Interviewer: What surface does this nanobody cover?

Designer: A mostly helical face of a USP8 dimerisation domain-containing protein from Steinernema, where hydrophobic side chains lie among charged ones. The structures and binding effects here are all computed, and would need confirming by experiment.

Interviewer: The target sequence is: MNSDVLIVLNPKVRFEQLVAKSTVNVQLHPSMPLMRLIDALCLMKRLYEEYFEARNLEYAYMYGMRILSVSKAVVSRQDYCSSMTHIIENKILSKEFYAQMEQIRDAINHTYAKEAELLSKNMQERREQLLSATVSPESEHA

The starting binder is: QVQLQESGGGLVQPGGSLRLSCAASGTNSFMLGTGWYRQAPGKERELVASITVLGSTDYAESVEGRFTISRDNVKNTLYLQMNSLKPEDTAMYYCRDRLIDSWGQGTQVTVSS

Modelled complex:
Amino acid sequence: MNSDVLIVLNPKVRFEQLVAKSTVNVQLHPSMPLMRLIDALCLMKRLYEEYFEARNLEYAYMYGMRILSVSKAVVSRQDYCSSMTHIIENKILSKEFYAQMEQIRDAINHTYAKEAELLSKNMQERREQLLSATVSPESEHA
Amino acid sequence: QVQLQESGGGLVQPGGSLRLSCAASGTNSFMLGTGWYRQAPGKERELVASITVLGSTDYAESVEGRFTISRDNVKNTLYLQMNSLKPEDTAMYYCRDRLIDSWGQGTQVTVSS
């Protein structure tokens, strides 16, 4: 059984791997103009919304977590002005964004649980079919 | 993998204060959507306080004005300052990142005379 199948059978591990992909250390150059970082956040928010609308929830989650990571780095900059908080909250990190991210997380975990259940059932049915197929030709059906 | 470790609990008299800490390891994306929860014996876990990446806070009505959540992005540490403690604050206190759905092991707070 290969590692990809084992991961699908374990929804918790599968989600932990998605988290790891989504929380890769974001390295921002200290000289990057703050306004370019705000522009990048706006672009990432558009991509996030497009993935969400397309029901690509894994990519929506990954971009949403990236938006949060970049935003954390932005507010930690020495040249960050607290007046910029209103821009980020209004355009990017609203209450609705946080609520939607929680819904995306729950939907992904629900999907992973369903896919694990279906795969487990299909593997169990195939194992029963293979056991049945290995019955000697001298069996009661011969 | 994010690991969360709470500390700072203990036994305190009513009216006293404690400061809880939650340290994270395993990723730089710590505390993107974090909060403190508590669970008293025989009750369900309840949200006590939360803080966003931008620093916006929210509190349960039962603790508002007495508890203060804060975060140190340099130390990757979440804090809960608890003042004017009451016996009903007795519980196991947990930190959590709600977007990763990661929990710490908890730290016990006991308020009794």
């Amino acid at each position: 059984m290969n590692s990809d199948v084992l991961i699908v059978l374990n929804p918790k591990v599968r989600f932990e791997q998605l988290v790891a992909k989504s929380t890769v250390n974001v390295q921002l150059h200290p000289s990057m103009p703050l306004m370019r970082l705000i522009d990048a956040l706006c672009l990432m928010k558009r991509l996030y919304e497009e993935y969400f609308e397309a029901r690509n929830l894994e990519y929506a989650y990954m971009y949403g977590m990236r938006i949060l990571s970049v935003s954390k780095a932005v507010v930690s900059r020495q040249d960050y002005c607290s007046s910029m908080t209103h821009i980020i909250e209004n355009k990017i990190l609203s209450k609705e964004f946080y609520a939607q991210m929680e819904q995306i997380r729950d939907a992904i975990n629900h999907t992973y649980a369903k896919e694990a259940e279906l795969l487990s059932k299909n593997m169990q049915e195939r194992r029963e079919q293979l056991l049945s197929a290995t019955v000697s030709p001298e069996s009661e059906h011969a | 993998q994010v690991q969360l470790q709470e500390s700072g609990g203990g036994l305190v008299q009513p009216g006293g204060s404690l400061r809880l800490s939650c340290a994270a390891s395993g990723t730089n994306s710590f505390m993107l959507g974090t909060g403190w929860y508590r669970q008293a014996p025989g009750k369900e876990r309840e949200l006590v306080a939360s803080i966003t990446v931008l620093g916006s806070t929210d509190y349960a009505e039962s603790v508002e004005g007495r508890f203060t959540i804060s975060r140190d992005n340099v130390k990757n540490t979440l804090y809960l300052q608890m003042n004017s403690l009451k016996p009903e604050d007795t519980a196991m206190y947990y930190c959590r990142d709600r977007l990763i759905d990661s929990w710490g092991q908890g730290t016990q707070v006991t308020v009794s005379s």

Numbering runs sequentially along each chain, without an antibody scheme. Each variant is built on, and compared with, the incumbent, the best binder so far.

In CDR2, Val53 rests against target Leu68 and Lys72, and its backbone hydrogen-bonds to Tyr98. Assume we change valine 53 to aspartate. Is binding predicted to drop?

Designer: Yes, sharply, and no reliable bound arrangement emerges. Burying a charge beside the target's Leu68 probably costs more than Lys72 can repay.

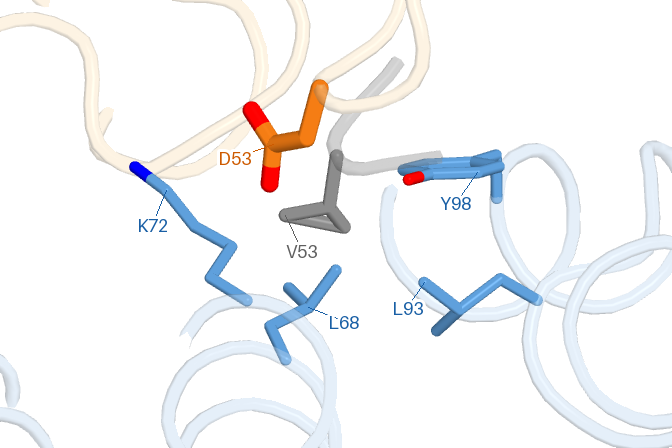
Valine 53 to aspartate near Leu68, Lys72 and Tyr98, with the old side chain gray, the new one orange and target residues blue. In every panel, a dashed line is a polar contact in that particular model; the text goes by what most predictions agree on, which may be fewer bonds.

Interviewer: Phe30 in CDR1 makes a backbone hydrogen bond to target Lys72, while Leu54 touches target Thr85, Ile88, Glu89 and Leu93. With phenylalanine 30 to tryptophan and leucine 54 to glutamine, does the variant retain less affinity?

Designer: No, it is predicted to retain about the same, so the incumbent stays. Trp30 leans on Lys72 without the bond. Gln54 leaves Thr85 and Ile88 but hydrogen-bonds to the target's Glu89, Tyr98 and Leu93 backbone. Gains and losses may cancel.

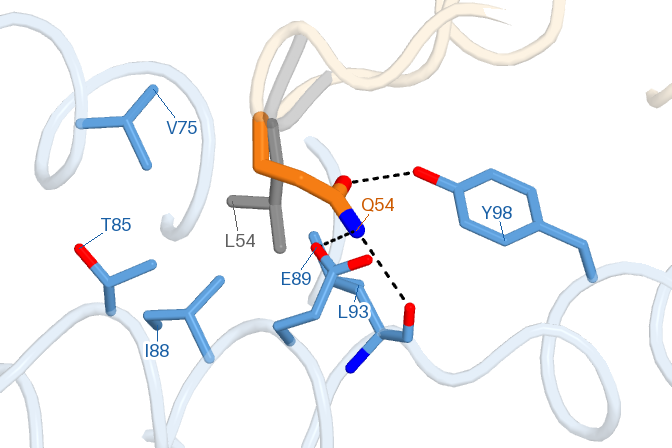
Leucine 54 to glutamine among target Ile88, Glu89, Leu93 and Tyr98.

Interviewer: At that same position bonded to target Lys72, does phenylalanine 30 to asparagine leave binding intact?

Designer: Yes, and predicted binding improves, making this the incumbent. The backbone bond persists, while binder Leu99 shifts from target Met101 to Leu68. The phenylalanine ring had no steady contact, so a small polar residue may suit this spot better.

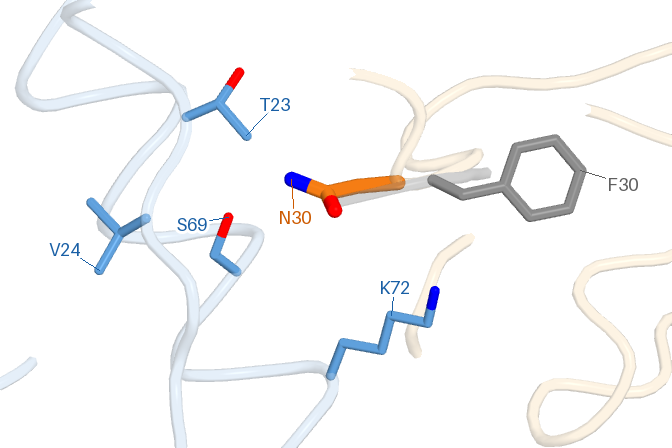
Phenylalanine 30 to asparagine beside target Val24, Ser69 and Lys72.

Interviewer: Binder Met31 has no consistent target contact. Would you expect methionine 31 to leucine to help engagement?

Designer: No, predicted engagement seems unaffected. Leucine doesn't engage the target either, which probably explains it. We keep methionine.

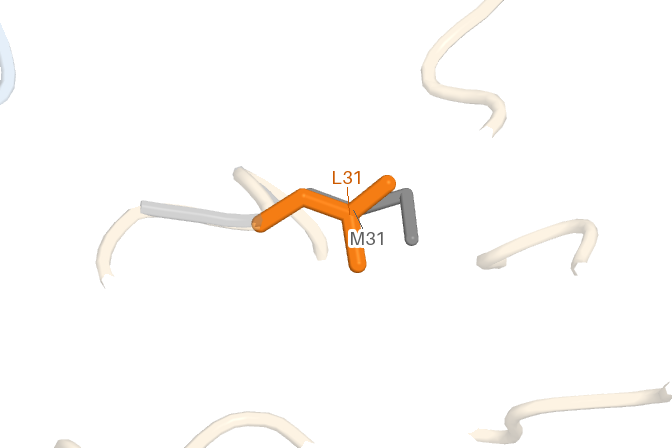
Methionine 31 to leucine, with no target residue near enough to draw.

Interviewer: In CDR3, Asp101 lies against target Arg105. If aspartate 101 to alanine were the only difference, would binding remain the same?

Designer: No, it is predicted to decrease. Alanine hardly reaches Arg105, and presumably gives up a useful attraction between opposite charges.

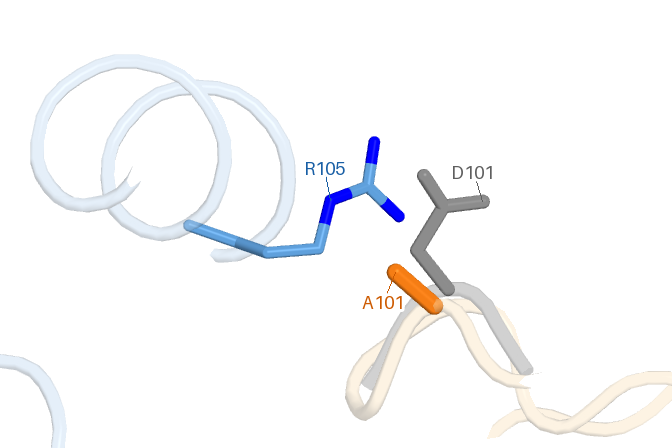
Aspartate 101 to alanine beside target Arg105.

Interviewer: Assume leucine 54 to serine, facing target Ile88, Glu89 and Leu93, plus aspartate 101 to leucine, facing Arg105. Is binding predicted to drop?

Designer: Yes, it is. Ser54 hydrogen-bonds to Glu89 but abandons Ile88 and Leu93. Leu101 touches target Phe15, Arg105 and Asn109 but carries no charge. Either the lost hydrophobic packing or the lost charge could be responsible.

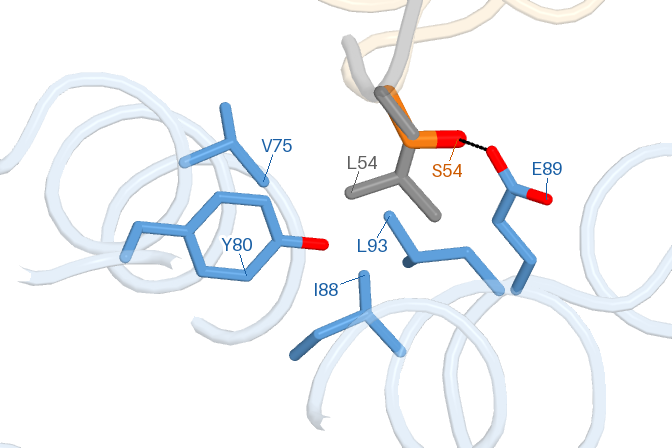
Leucine 54 to serine near target Ile88, Glu89 and Leu93.

Interviewer: Val53 touches target Leu68 and Lys72. Binder Arg98 forms a salt bridge with target Glu102 and a backbone bond to Arg105. Do valine 53 to alanine and arginine 98 to methionine together leave less affinity?

Designer: Yes, less is predicted. Ala53 only grazes its neighbors, and Met98 keeps the backbone bond without the salt bridge. Binder Leu54 and Ser56 also let go of target Glu89. The two substitutions' effects can't be separated.

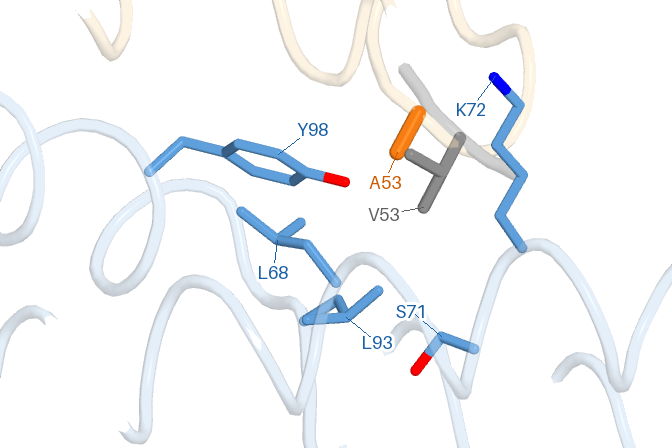
Valine 53 to alanine near target Leu68, Lys72 and Tyr98.

Interviewer: In CDR1, Leu32 sits on target Leu68. Does leucine 32 to phenylalanine leave binding intact?

Designer: No, it impairs predicted binding. The ring reaches target Thr23, Met65, Leu68 and Ser69, but binder Asn30 loses its bond to Lys72, and binder Leu99 leaves Leu68. In this setting, the bulk seems to displace its neighbors.

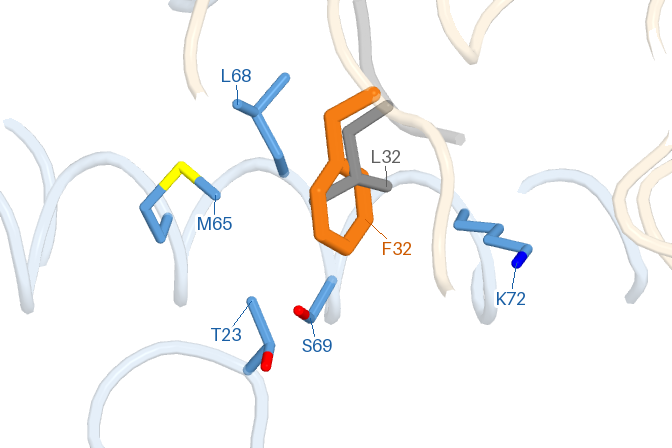
Leucine 32 to phenylalanine among target Thr23, Met65, Leu68 and Ser69.

Interviewer: Thr52 in CDR2 touches target Tyr98. Would you expect threonine 52 to asparagine to help?

Designer: No, the prediction is about level, so threonine stays. Asn52 keeps Tyr98 and adds a hydrogen bond to target Glu89, which may be worth little more than the bonds to water it replaces.

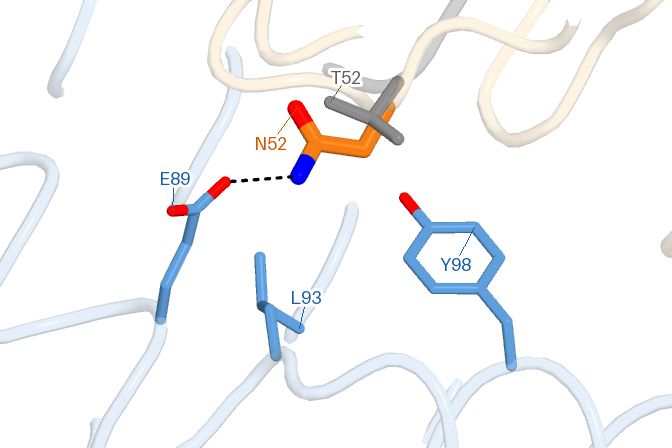
Threonine 52 to asparagine near target Glu89 and Tyr98.

Interviewer: Binder Leu99 contacts target Met65 and Leu68, with a backbone bond to Tyr61. If leucine 99 to isoleucine were the only difference, would binding remain the same?

Designer: No, it is predicted to increase, and this becomes the incumbent. Ile99 keeps Tyr61 and Leu68 and trades Met65 for target Met101. Binder Ile100 picks up Met65, and Asn30 bonds to the target's Val24 backbone. Branching nearer the backbone probably fits this hydrophobic patch better.

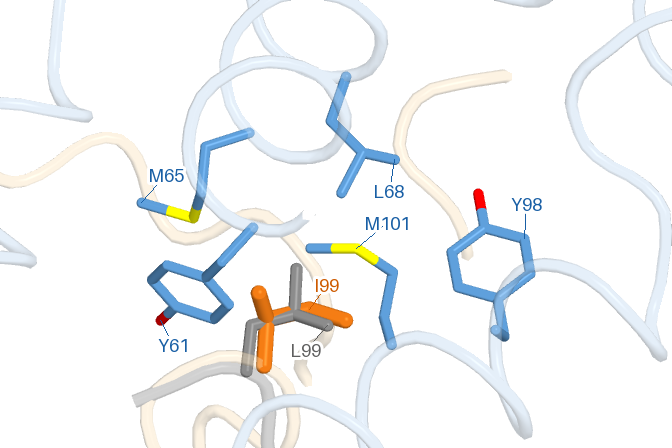
Leucine 99 to isoleucine among target Tyr61, Met65, Leu68 and Met101.

Interviewer: Its neighbor Ile100 touches target Val19 and Met65. Assume isoleucine 100 to threonine. Is binding predicted to drop?

Designer: No, it is predicted to stay about level, and isoleucine remains. Threonine holds both contacts, though binder Asn30 loses its Val24 bond. Both residues branch at the beta carbon, so shape may matter more here than hydrophobicity.

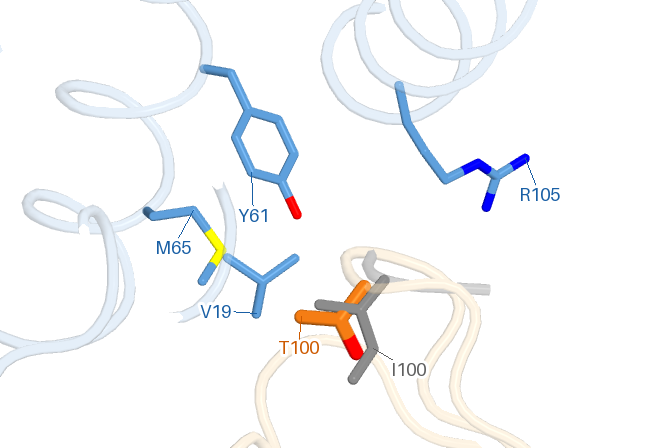
Isoleucine 100 to threonine near target Val19 and Met65.

Interviewer: Asn28 in CDR1 touches target Thr23. Does the asparagine 28 to valine variant retain less affinity?

Designer: No, about the same is predicted, and the incumbent stands. Valine only brushes Thr23, suggesting that this contact contributes little.

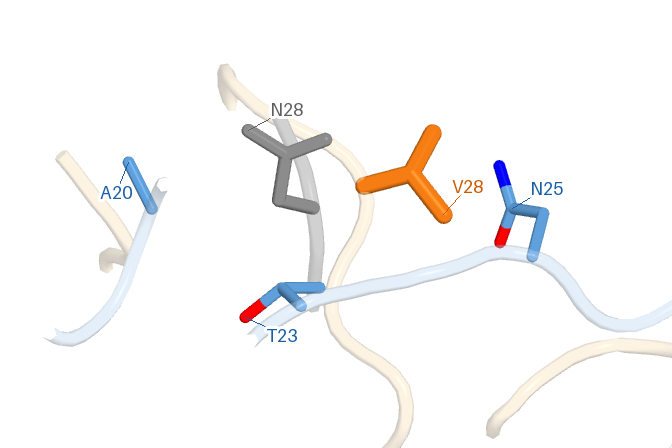
Asparagine 28 to valine near target Ala20, Thr23 and Asn25.

Interviewer: Returning to Thr52, against target Tyr98, does threonine 52 to glutamine leave binding intact?

Designer: No, predicted binding suffers. Gln52 still touches Tyr98, and binder Val53 even gains contacts, so the contacts don't explain it. Since asparagine is tolerated, glutamine may simply be too long.

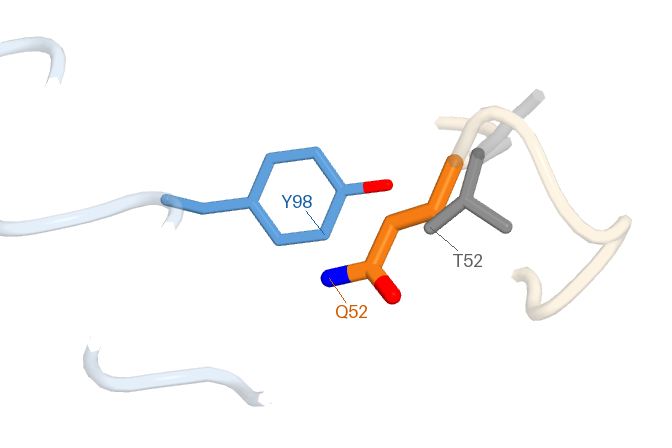
Threonine 52 to glutamine beside target Tyr98.

Interviewer: Leu32 now covers target Met65 and Leu68. Would you expect leucine 32 to alanine to help?

Designer: No, it is expected to hinder engagement. Alanine keeps only Leu68, while binder Asn30 and Ser56 lose hydrogen bonds to target Val24 and Glu89. It probably leaves the patch underfilled.

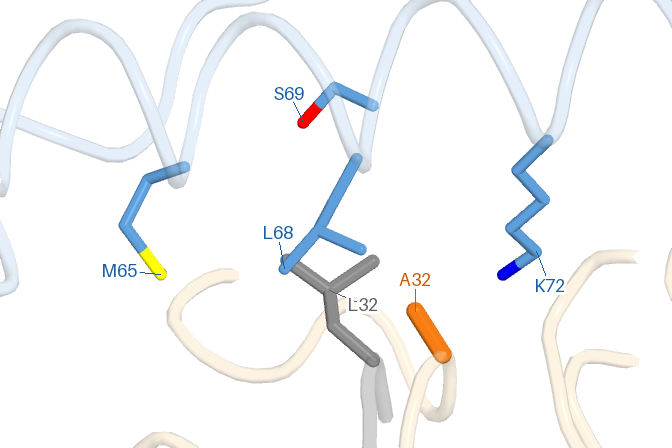
Leucine 32 to alanine near target Met65 and Leu68.

Interviewer: Asn30 hydrogen-bonds to target Val24, Ser69 and Lys72, and Leu54 touches target Thr85, Ile88, Glu89 and Leu93. With asparagine 30 to glutamate and leucine 54 to phenylalanine, would binding remain the same?

Designer: No, it is predicted to decrease. Glu30 loses the Val24 bond, plausibly because it lacks asparagine's amide donor. Phe54 gains target Val75 and Tyr80 but leaves Glu89, and may be too bulky. Either could account for the decline.

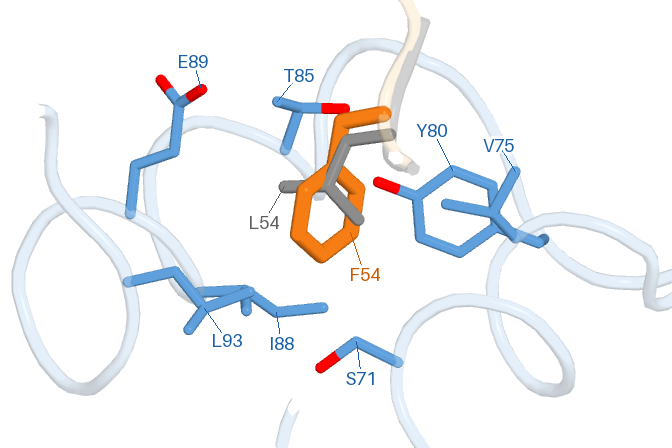
Leucine 54 to phenylalanine among target Val75, Tyr80, Ile88 and Leu93.

Interviewer: Back at Ile100, on target Val19 and Met65, assume isoleucine 100 to leucine. Is binding predicted to drop?

Designer: Yes. Leucine keeps Met65 but misses Val19, which threonine reaches. That supports a preference for beta branching.

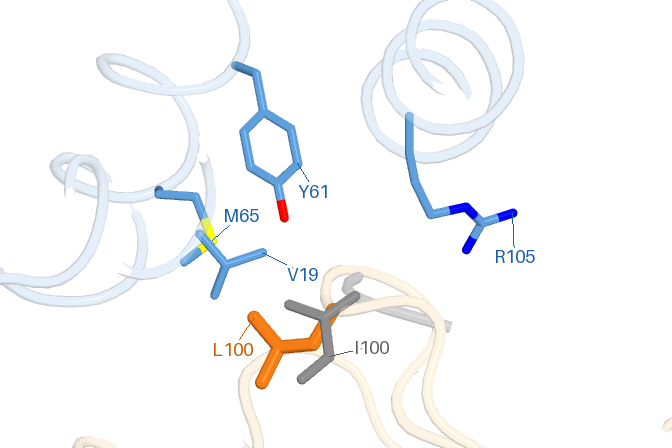
Isoleucine 100 to leucine near target Val19 and Met65.

Interviewer: Leu32 lies on target Met65 and Leu68, while binder Gly33 has no steady contact. With leucine 32 to phenylalanine and glycine 33 to tyrosine, does the variant retain less affinity?

Designer: No, it is predicted to hold more, and becomes the incumbent. Phe32 spans target Met65, Leu68, Ser69 and Lys72, and Tyr33 meets target Tyr98. Phenylalanine alone fares worse in the earlier binder, so the tyrosine, the intervening Ile99 or both may change how it fits. Neither substitution can take sole credit.

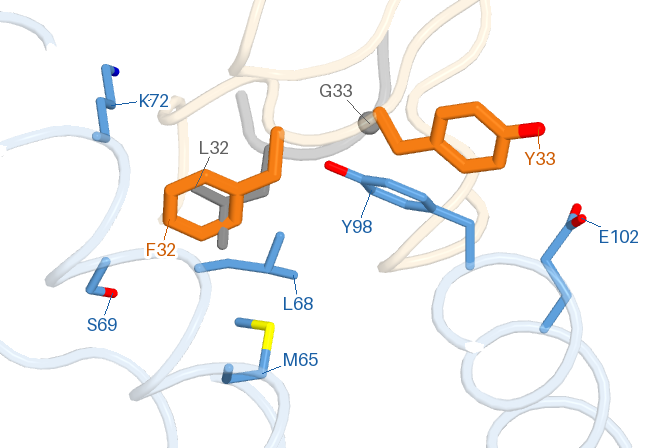
Leucine 32 to phenylalanine and glycine 33 to tyrosine, with target Met65, Leu68, Lys72 and Tyr98.

Interviewer: With Tyr33 against target Tyr98, does tyrosine 33 to methionine leave binding intact?

Designer: No, it weakens predicted binding. Met33 still touches Tyr98, but binder Phe32 slips off target Lys72, and Asn30 exchanges its backbone bond to that lysine for a side-chain one. The rigid ring may brace CDR1 better than a flexible chain.

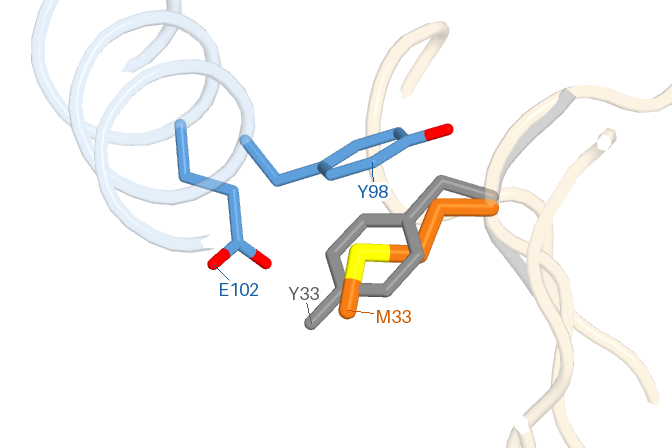
Tyrosine 33 to methionine near target Tyr98 and Glu102.

Interviewer: Which design comes out best overall?

Designer: The one carrying Asn30, Phe32, Tyr33 and Ile99. It is predicted to bind far better than the start, with a confidently modelled interface. Its sequence is: QVQLQESGGGLVQPGGSLRLSCAASGTNSNMFYTGWYRQAPGKERELVASITVLGSTDYAESVEGRFTISRDNVKNTLYLQMNSLKPEDTAMYYCRDRIIDSWGQGTQVTVSS

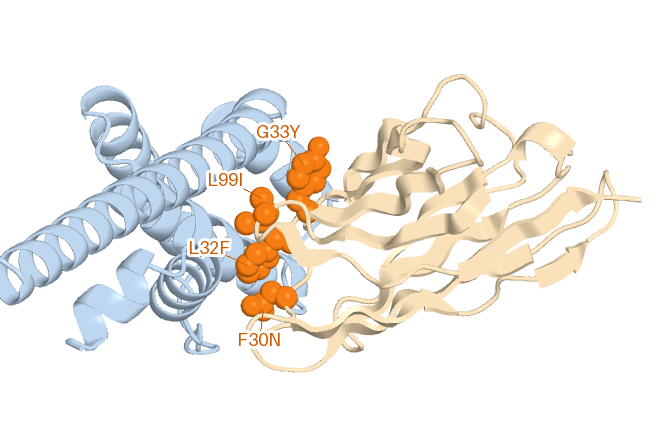
The final complex, with the target pale blue, the binder pale orange and the substituted side chains as orange spheres.

Interviewer: What does this target want from a binder?

Designer: The predictions favor well-fitted hydrophobic cover for its Met65, Leu68 and Met101, supplied by binder Phe32 and Ile99, with Phe32 accompanied by Tyr33 against target Tyr98. They favor asparagine at binder position 30, valine at 53 beside target Lys72, a short side chain at 52, and beta branching at 100 for target Val19.

Leucine at 54 suits the target's Ile88 and Leu93, and arginine at 98 pairs with target Glu102, though both are only varied alongside other substitutions. Aspartate at 101 is favored opposite target Arg105. Binder positions 28 and 31 look tolerant.

The predictions argue against aspartate at 53 above all, and also against alanine at 32 or 101, methionine at 33, glutamine at 52 and leucine at 100. Extra contacts alone are a poor guide, because a larger side chain may cost its neighbors theirs.